# Shaping a nanobody against the regulatory protein ArsR

The target, a bacterial ArsR regulatory protein: MKKDYELLNKLKALSDGTRLEIVALLIEKKMCVCELSKILNMSQPRVSRHLKILTDSGILDYEKTAQKVFYSVKRKDPLNEKFFKIIKGERREKRKNKNSICLC

The starting binder, a nanobody: QVQLVESGGGLVQAEGSLRLSCLVSGDISGVYVLGWYRQAPGKQREFVARILRDWIIKYADSVRGRFTISKDNSKKTLYLQMGSLQPEDTAVYYCRLARYDVYWGQGTQVTVSS

The site is mostly helical. One target helix presents acidic E21 and E28 among nonpolar L20, A24 and L25, and the binder's CDR2 loop lies against it, reaching target I87 and K88. CDR3 meets target K38 and I39. Numbering runs sequentially along each chain, without an antibody scheme.

All structures and binding effects here are computed rather than measured. Each design modifies the parent sequence, meaning the best one so far.

## 1. V31->I/R53->G/D101->G

Binder R53 forms a salt bridge with target E28 and contacts A24 and K88, while binder V31 has no steady partner and D101 grazes target K38. What does replacing all three do?

Predicted binding is about the same, and the parent sequence stays. G53 makes no steady contact, but I31 rests against target A24 and E28, perhaps offsetting the loss.

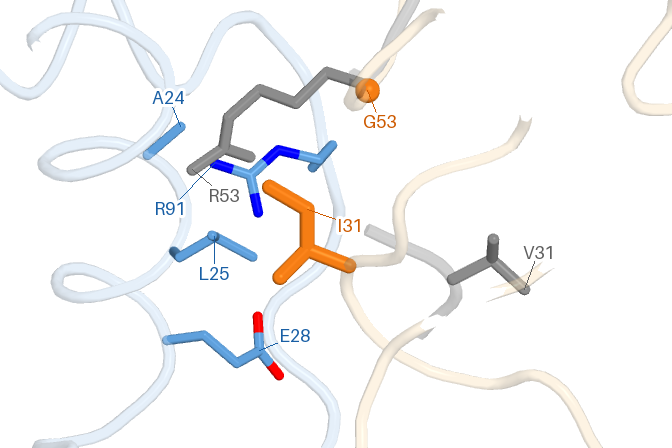
V31->I/R53->G near target A24, L25 and E28, with the old binder overlaid on the new pose, old side chains gray, new ones orange and target residues blue. Each close-up shows one of several predicted models, with close polar atoms joined by dashes; the description keeps to bonds found in a majority of the models.

## 2. V33->N

In CDR1, V33 lies against target I39. How does asparagine fare there?

It is predicted to destabilize the complex greatly and is dropped. No reliable binding arrangement emerges. Burying a polar amide against a nonpolar surface is probably costly.

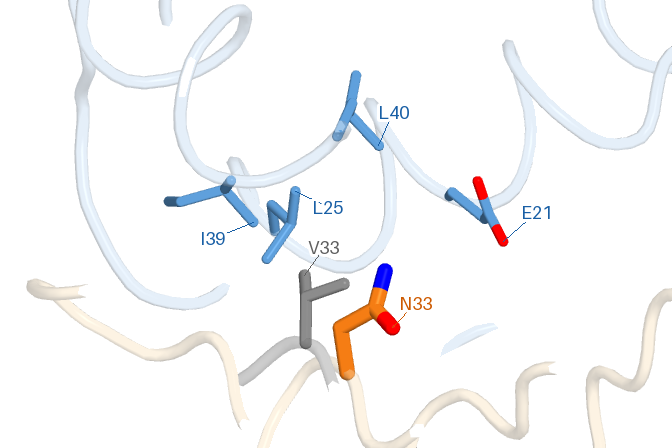
V33->N with target E21, L25, I39 and L40.

## 3. R50->Q/L52->V/R96->T

Binder R50 pairs with target E21, L52 covers target E21, A24 and L25, and R96 hydrogen-bonds to the target backbone at K38 and I39. What happens with shorter side chains?

The combination is computed to be highly unfavorable and is discarded. The binder's placement becomes uncertain. The new residues may not reach the old partners, though none can be blamed individually.

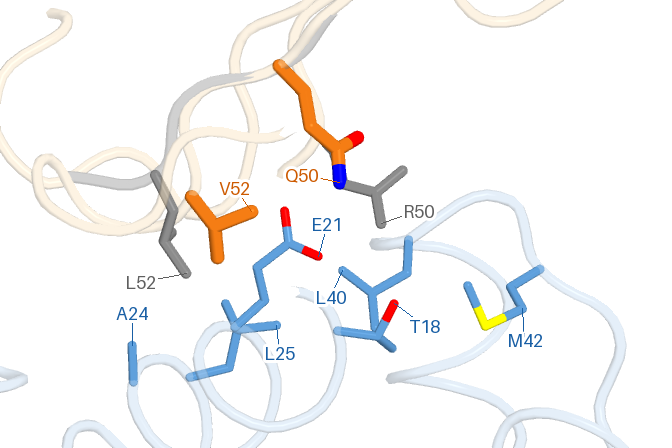
R50->Q/L52->V overlaid on the earlier pose, near target E21, A24 and L25.

## 4. I56->L

I56 in CDR2 sits against target L20 and E21. Does moving its side-chain branch matter?

The replacement is predicted to boost binding, and this design becomes the parent sequence. Leucine keeps both partners, while binder W55 loses target I86 and binder K58 loses its hydrogen bond to target T18. These contacts do not explain the gain.

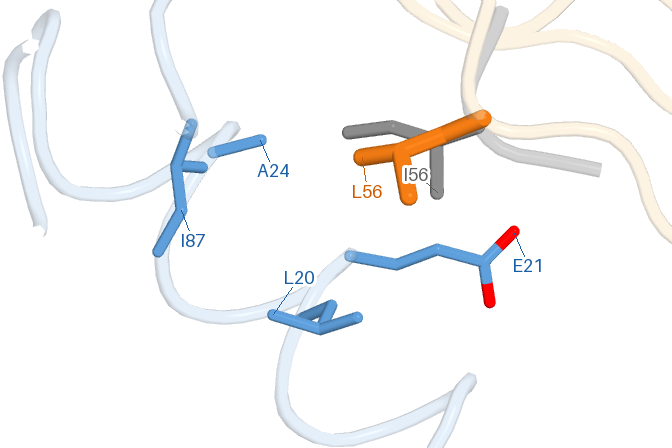
I56->L with target L20, E21, A24 and I87.

## 5. D54->N

D54 in CDR2 has no steady target partner. What does removing its charge do?

Computed binding hardly changes, so D54 stays. Asparagine also makes no lasting contact, suggesting that this position contributes little.

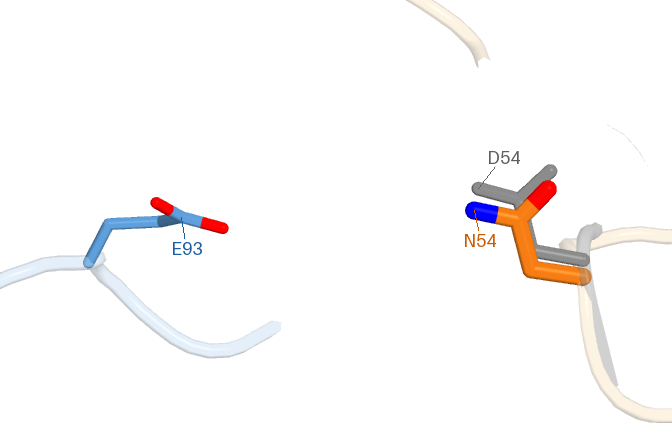
D54->N with target E93.

## 6. L52->E/D54->K/Y100->E

Binder L52 touches target E21, A24 and L25, D54 is free, and Y100 in CDR3 now brushes target K38. How does the complex respond to new charges here?

The design is predicted to diminish binding sharply and is set aside. It has no dependable pose. One plausible cause is the carboxylate at binder position 52, facing nonpolar residues and acidic target E21.

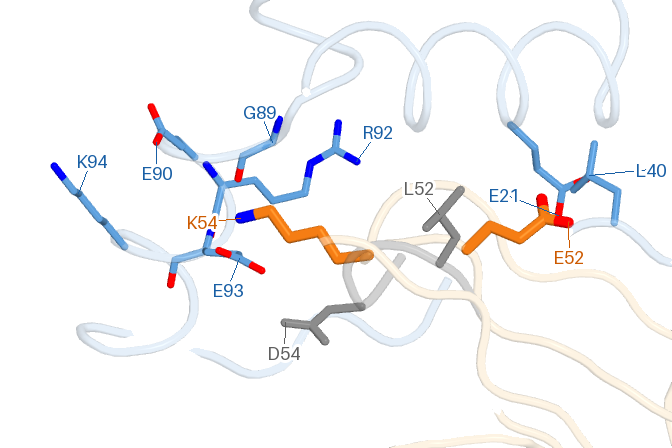
L52->E/D54->K overlaid on the earlier pose, with target E21, L40, R92 and E93.

## 7. L52->D/D101->E/V102->L

Binder L52 rests on the target's E21 helix, D101 has no steady contact, and V102 leans on target K38. What follows from an aspartate in CDR2 and two conservative CDR3 replacements?

Together they are predicted to destabilize the complex severely, and none is kept. Placement is again uncertain. An acid at position 52 is the feature shared with design 6, making it the leading suspect.

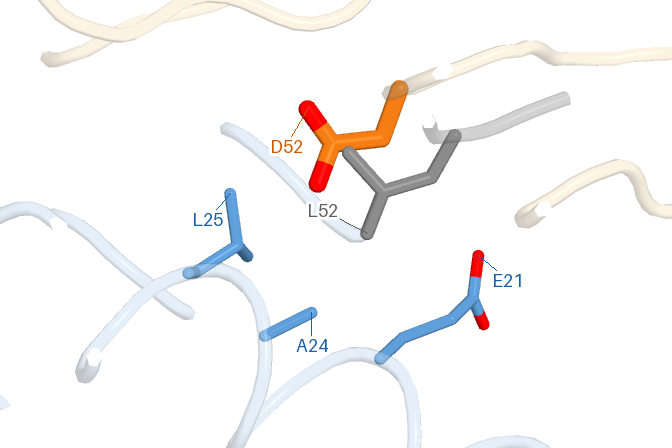
L52->D with target E21, A24 and L25.

## 8. R99->K

R99 in CDR3 only skims target I39. Does lysine behave differently?

The replacement is computed to be roughly neutral and is not adopted. Lysine skims the same residue, and binder Y100 gains contact with target K29. Exchanging two loosely engaged positive side chains probably alters little.

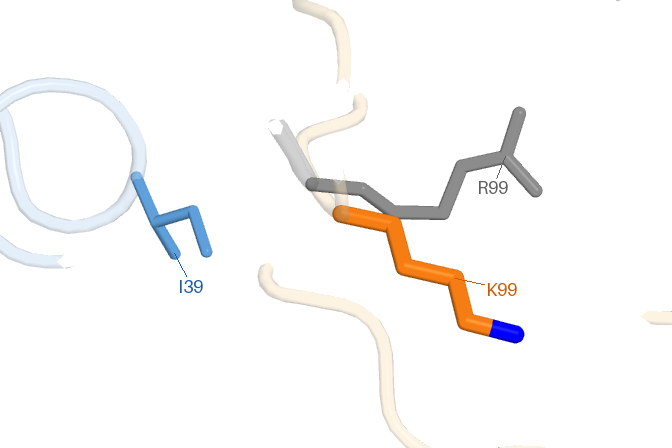
R99->K with target I39.

## 9. L52->Y/Y100->F/V102->I

Binder L52 contacts target E21, A24 and L25, while binder V102 and, faintly, Y100 touch target K38. How do these uncharged replacements fare?

They are computed to be strongly unfavorable, leaving the parent sequence in place. The binder shifts: Y52 meets target A24, L25 and E28, F100 meets target E35, and I102 stays on target K38. Framework Y37 loses its hydrogen bond to target N41. The ring at position 52 may be too bulky for the original fit.

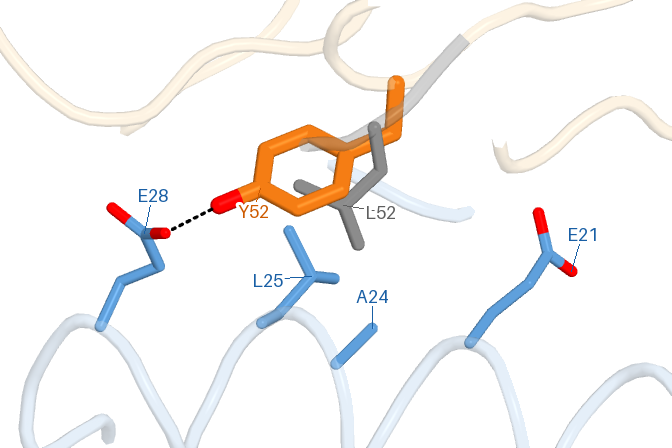
L52->Y with target E21, A24, L25 and E28.

## 10. R53->M/W55->D/K58->H

In CDR2, R53 engages target E28 and K88, W55 lies on target I87 and R92, and K58 grazes target T18. What is the effect of changing all three?

A large loss of binding is predicted, and the design is dropped. No trustworthy pose is found. Since design 1 tolerates losing R53, trading tryptophan's broad surface for a small acid may matter more, but it is not tested alone.

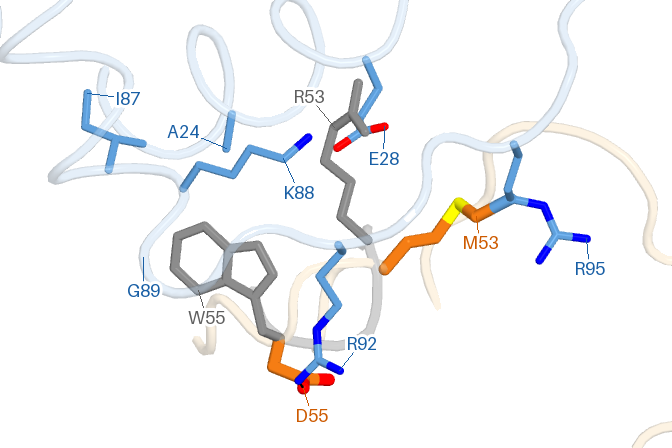
R53->M/W55->D with target E28, I87, K88 and R92.

## 11. K58->R

Binder K58 makes only glancing contact with target T18. What does arginine, with the same charge, do?

It is predicted to stabilize the complex and enters the parent sequence. R58 lies against target G17, hydrogen-bonds to T18 and forms a salt bridge with E21. Its longer reach and multiple hydrogen-bond donors likely let it engage these neighbors together.

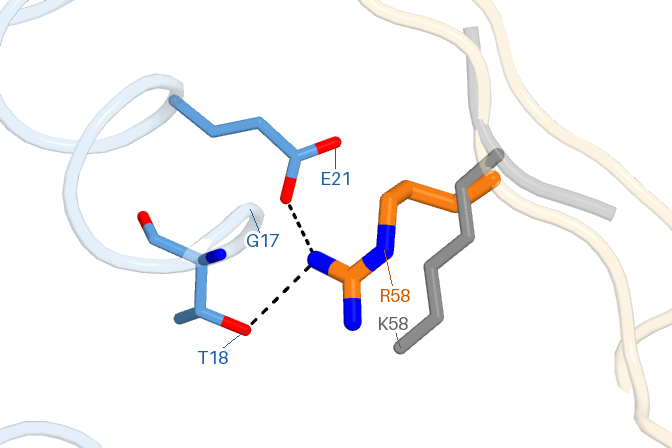
K58->R with target G17, T18 and E21.

## 12. V31->I

V31 in CDR1 now touches target E28. Does one more carbon make a difference?

Predicted binding stays about level, and valine remains. Isoleucine touches target L25 as well as E28, but the added surface apparently contributes little.

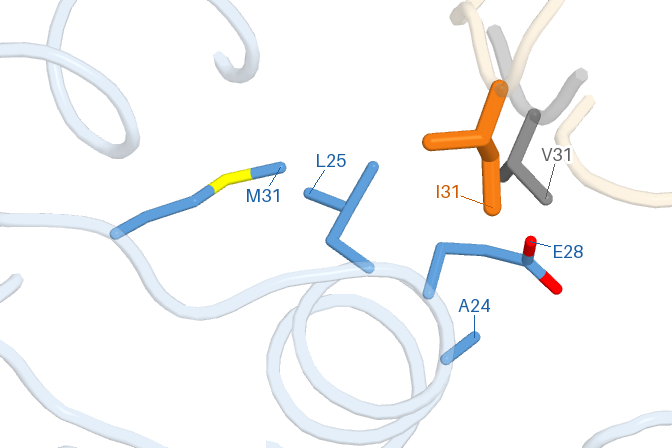
V31->I with target A24, L25, E28 and M31.

## 13. R53->M/R96->K/R99->M

Binder R53 contacts target A24, E28 and K88, R96 bonds to the target's K38 and I39 backbone, and R99 brushes target I39. What happens without these arginines?

The design is predicted to diminish binding greatly and is not kept. K96 preserves the backbone bonds, but the pose shifts and binder L52 leaves target A24. M53 touches target A24 and E28 without a salt bridge and makes a backbone hydrogen bond to target R91, while M99 grazes target R95 and L103. Disturbed CDR2 packing may be responsible.

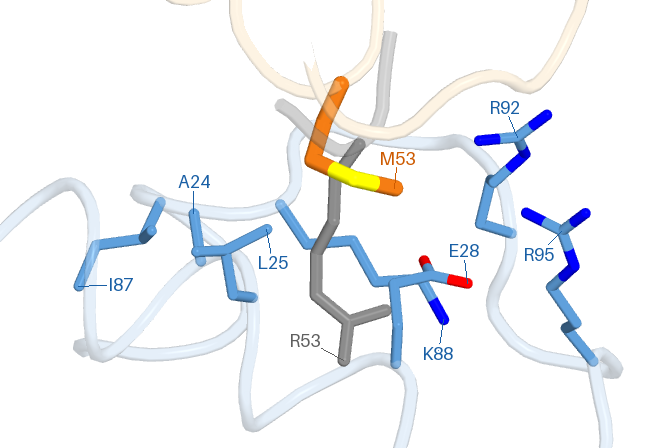
R53->M with target A24, L25, E28 and K88.

## 14. V33->I/R50->S/L56->I

Binder V33 touches target I39, R50 forms a salt bridge with target E21, and L56 covers target L20 and E21. What comes of enlarging the first, shrinking the second and reverting the third?

The combination is computed to be favorable, and all three carry forward. I33 now meets target E21, S50 hydrogen-bonds to it, and I56 keeps target L20. With binder R58 already pairing with that glutamate, R50 may be dispensable, though the individual effects cannot be separated.

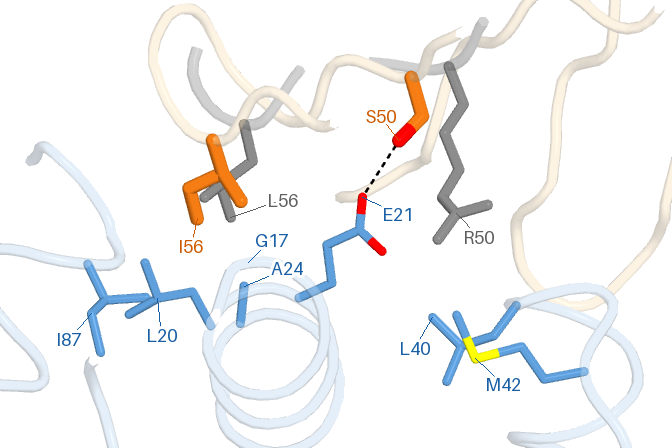
R50->S/L56->I with target G17, L20, E21 and A24.

## 15. L52->R

Binder L52 now rests on target E21 and A24. How does a positive charge fare beside that acid?

Arginine is predicted to destabilize the complex greatly, so leucine stays. No convincing pose remains. This single replacement suggests that compact nonpolar packing matters more here than charge pairing.

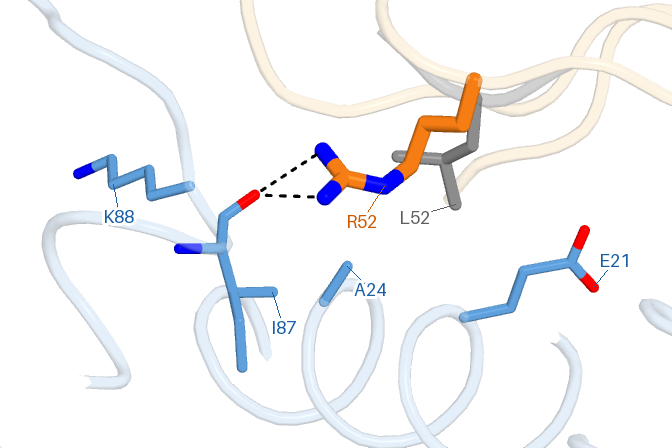
L52->R with target E21, A24, I87 and K88.

## 16. L52->Q/R53->Y/R58->D

Binder L52 touches target E21 and A24, while binder R53 and R58 pair with target E28 and E21, respectively. What does reworking these CDR2 positions do?

The result is computed to be very unfavorable and is discarded. The binder cannot be placed reliably. Likely contributors are a polar residue at 52, the loss of both salt bridges, and repulsion between D58 and target E21.

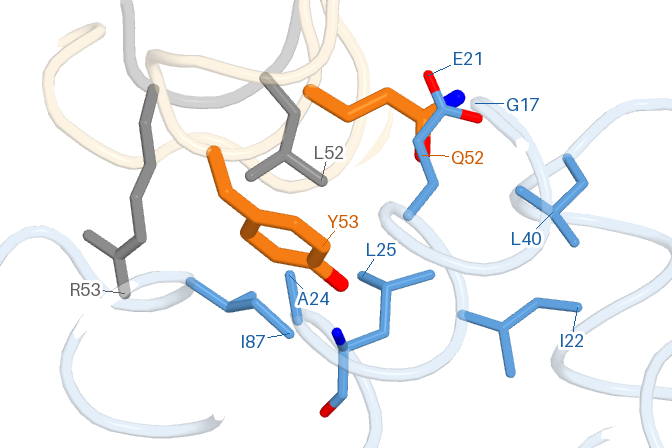
L52->Q/R53->Y overlaid on the earlier pose, near target E21, A24, L25 and I87.

## 17. D54->E/R99->W/Y100->E

Binder D54 and Y100 currently lack steady contacts, and R99 just reaches target I39. What do two glutamates and a tryptophan change?

They are predicted to boost binding and join the parent sequence. W99 spreads over target L25, E28, K29 and M31. E100 forms a salt bridge with target K29 and a backbone hydrogen bond to target K38, while E54 stays free. The new CDR3 packing and charge pairing probably account for the gain, although neither is isolated.

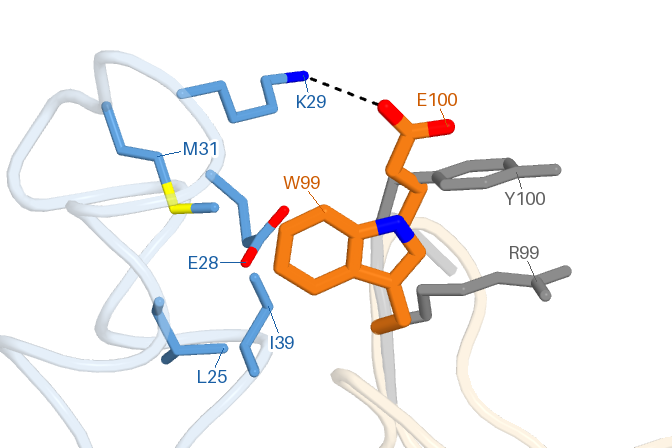
R99->W/Y100->E with target L25, E28, K29 and M31.

## 18. V102->I

V102 in CDR3 lies against target K38. How does a slightly larger side chain do?

Computed binding is essentially unchanged, and valine is retained. I102 only grazes target K38 and I39, and binder E100 loses its backbone hydrogen bond. The extra bulk seems to add no useful packing.

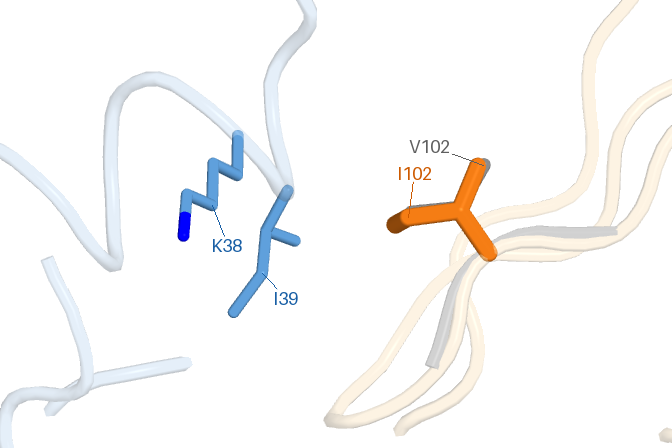
V102->I near target K38 and I39, with the old binder overlaid on the new pose.

## What this target wants from a binder

Design 17 is the best overall, with predicted binding far better than the starting nanobody's. Its net replacements are V33->I/R50->S/D54->E/K58->R/R99->W/Y100->E.

Its sequence: QVQLVESGGGLVQAEGSLRLSCLVSGDISGVYILGWYRQAPGKQREFVASILREWIIRYADSVRGRFTISKDNSKKTLYLQMGSLQPEDTAVYYCRLAWEDVYWGQGTQVTVSS

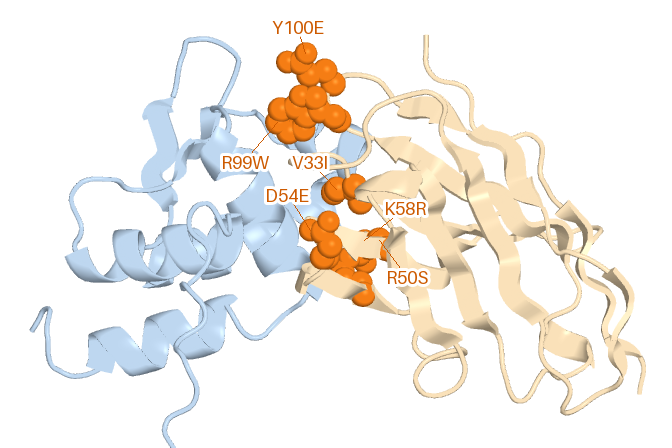
The whole final complex, with the target pale blue, the binder pale orange and side chains that differ from the start as orange spheres.

The predictions favor aliphatic side chains against the target's L20 to L25 stretch: isoleucine at binder position 33, leucine at 52, and isoleucine or leucine at 56. Around them, they favor partners for the target's acids, with binder R58 and S50 meeting E21 and binder R53 meeting E28, although R53 is dispensable in one combination. Binder W55 covers target I87 to G89.

In CDR3, the favored design has R96 bonding to the target's K38 and I39 backbone, a large aromatic at 99 over target L25 and M31, and an acid at 100 beside target K29. Conservative replacements at binder positions 31, 54 and 102 make little predicted difference.

The predictions most clearly disfavor asparagine at binder position 33 and arginine at 52, and every design that replaces L52 fares far worse. Acids at 55 or 58 and replacements of R96 also warrant caution, though they appear only alongside other changes.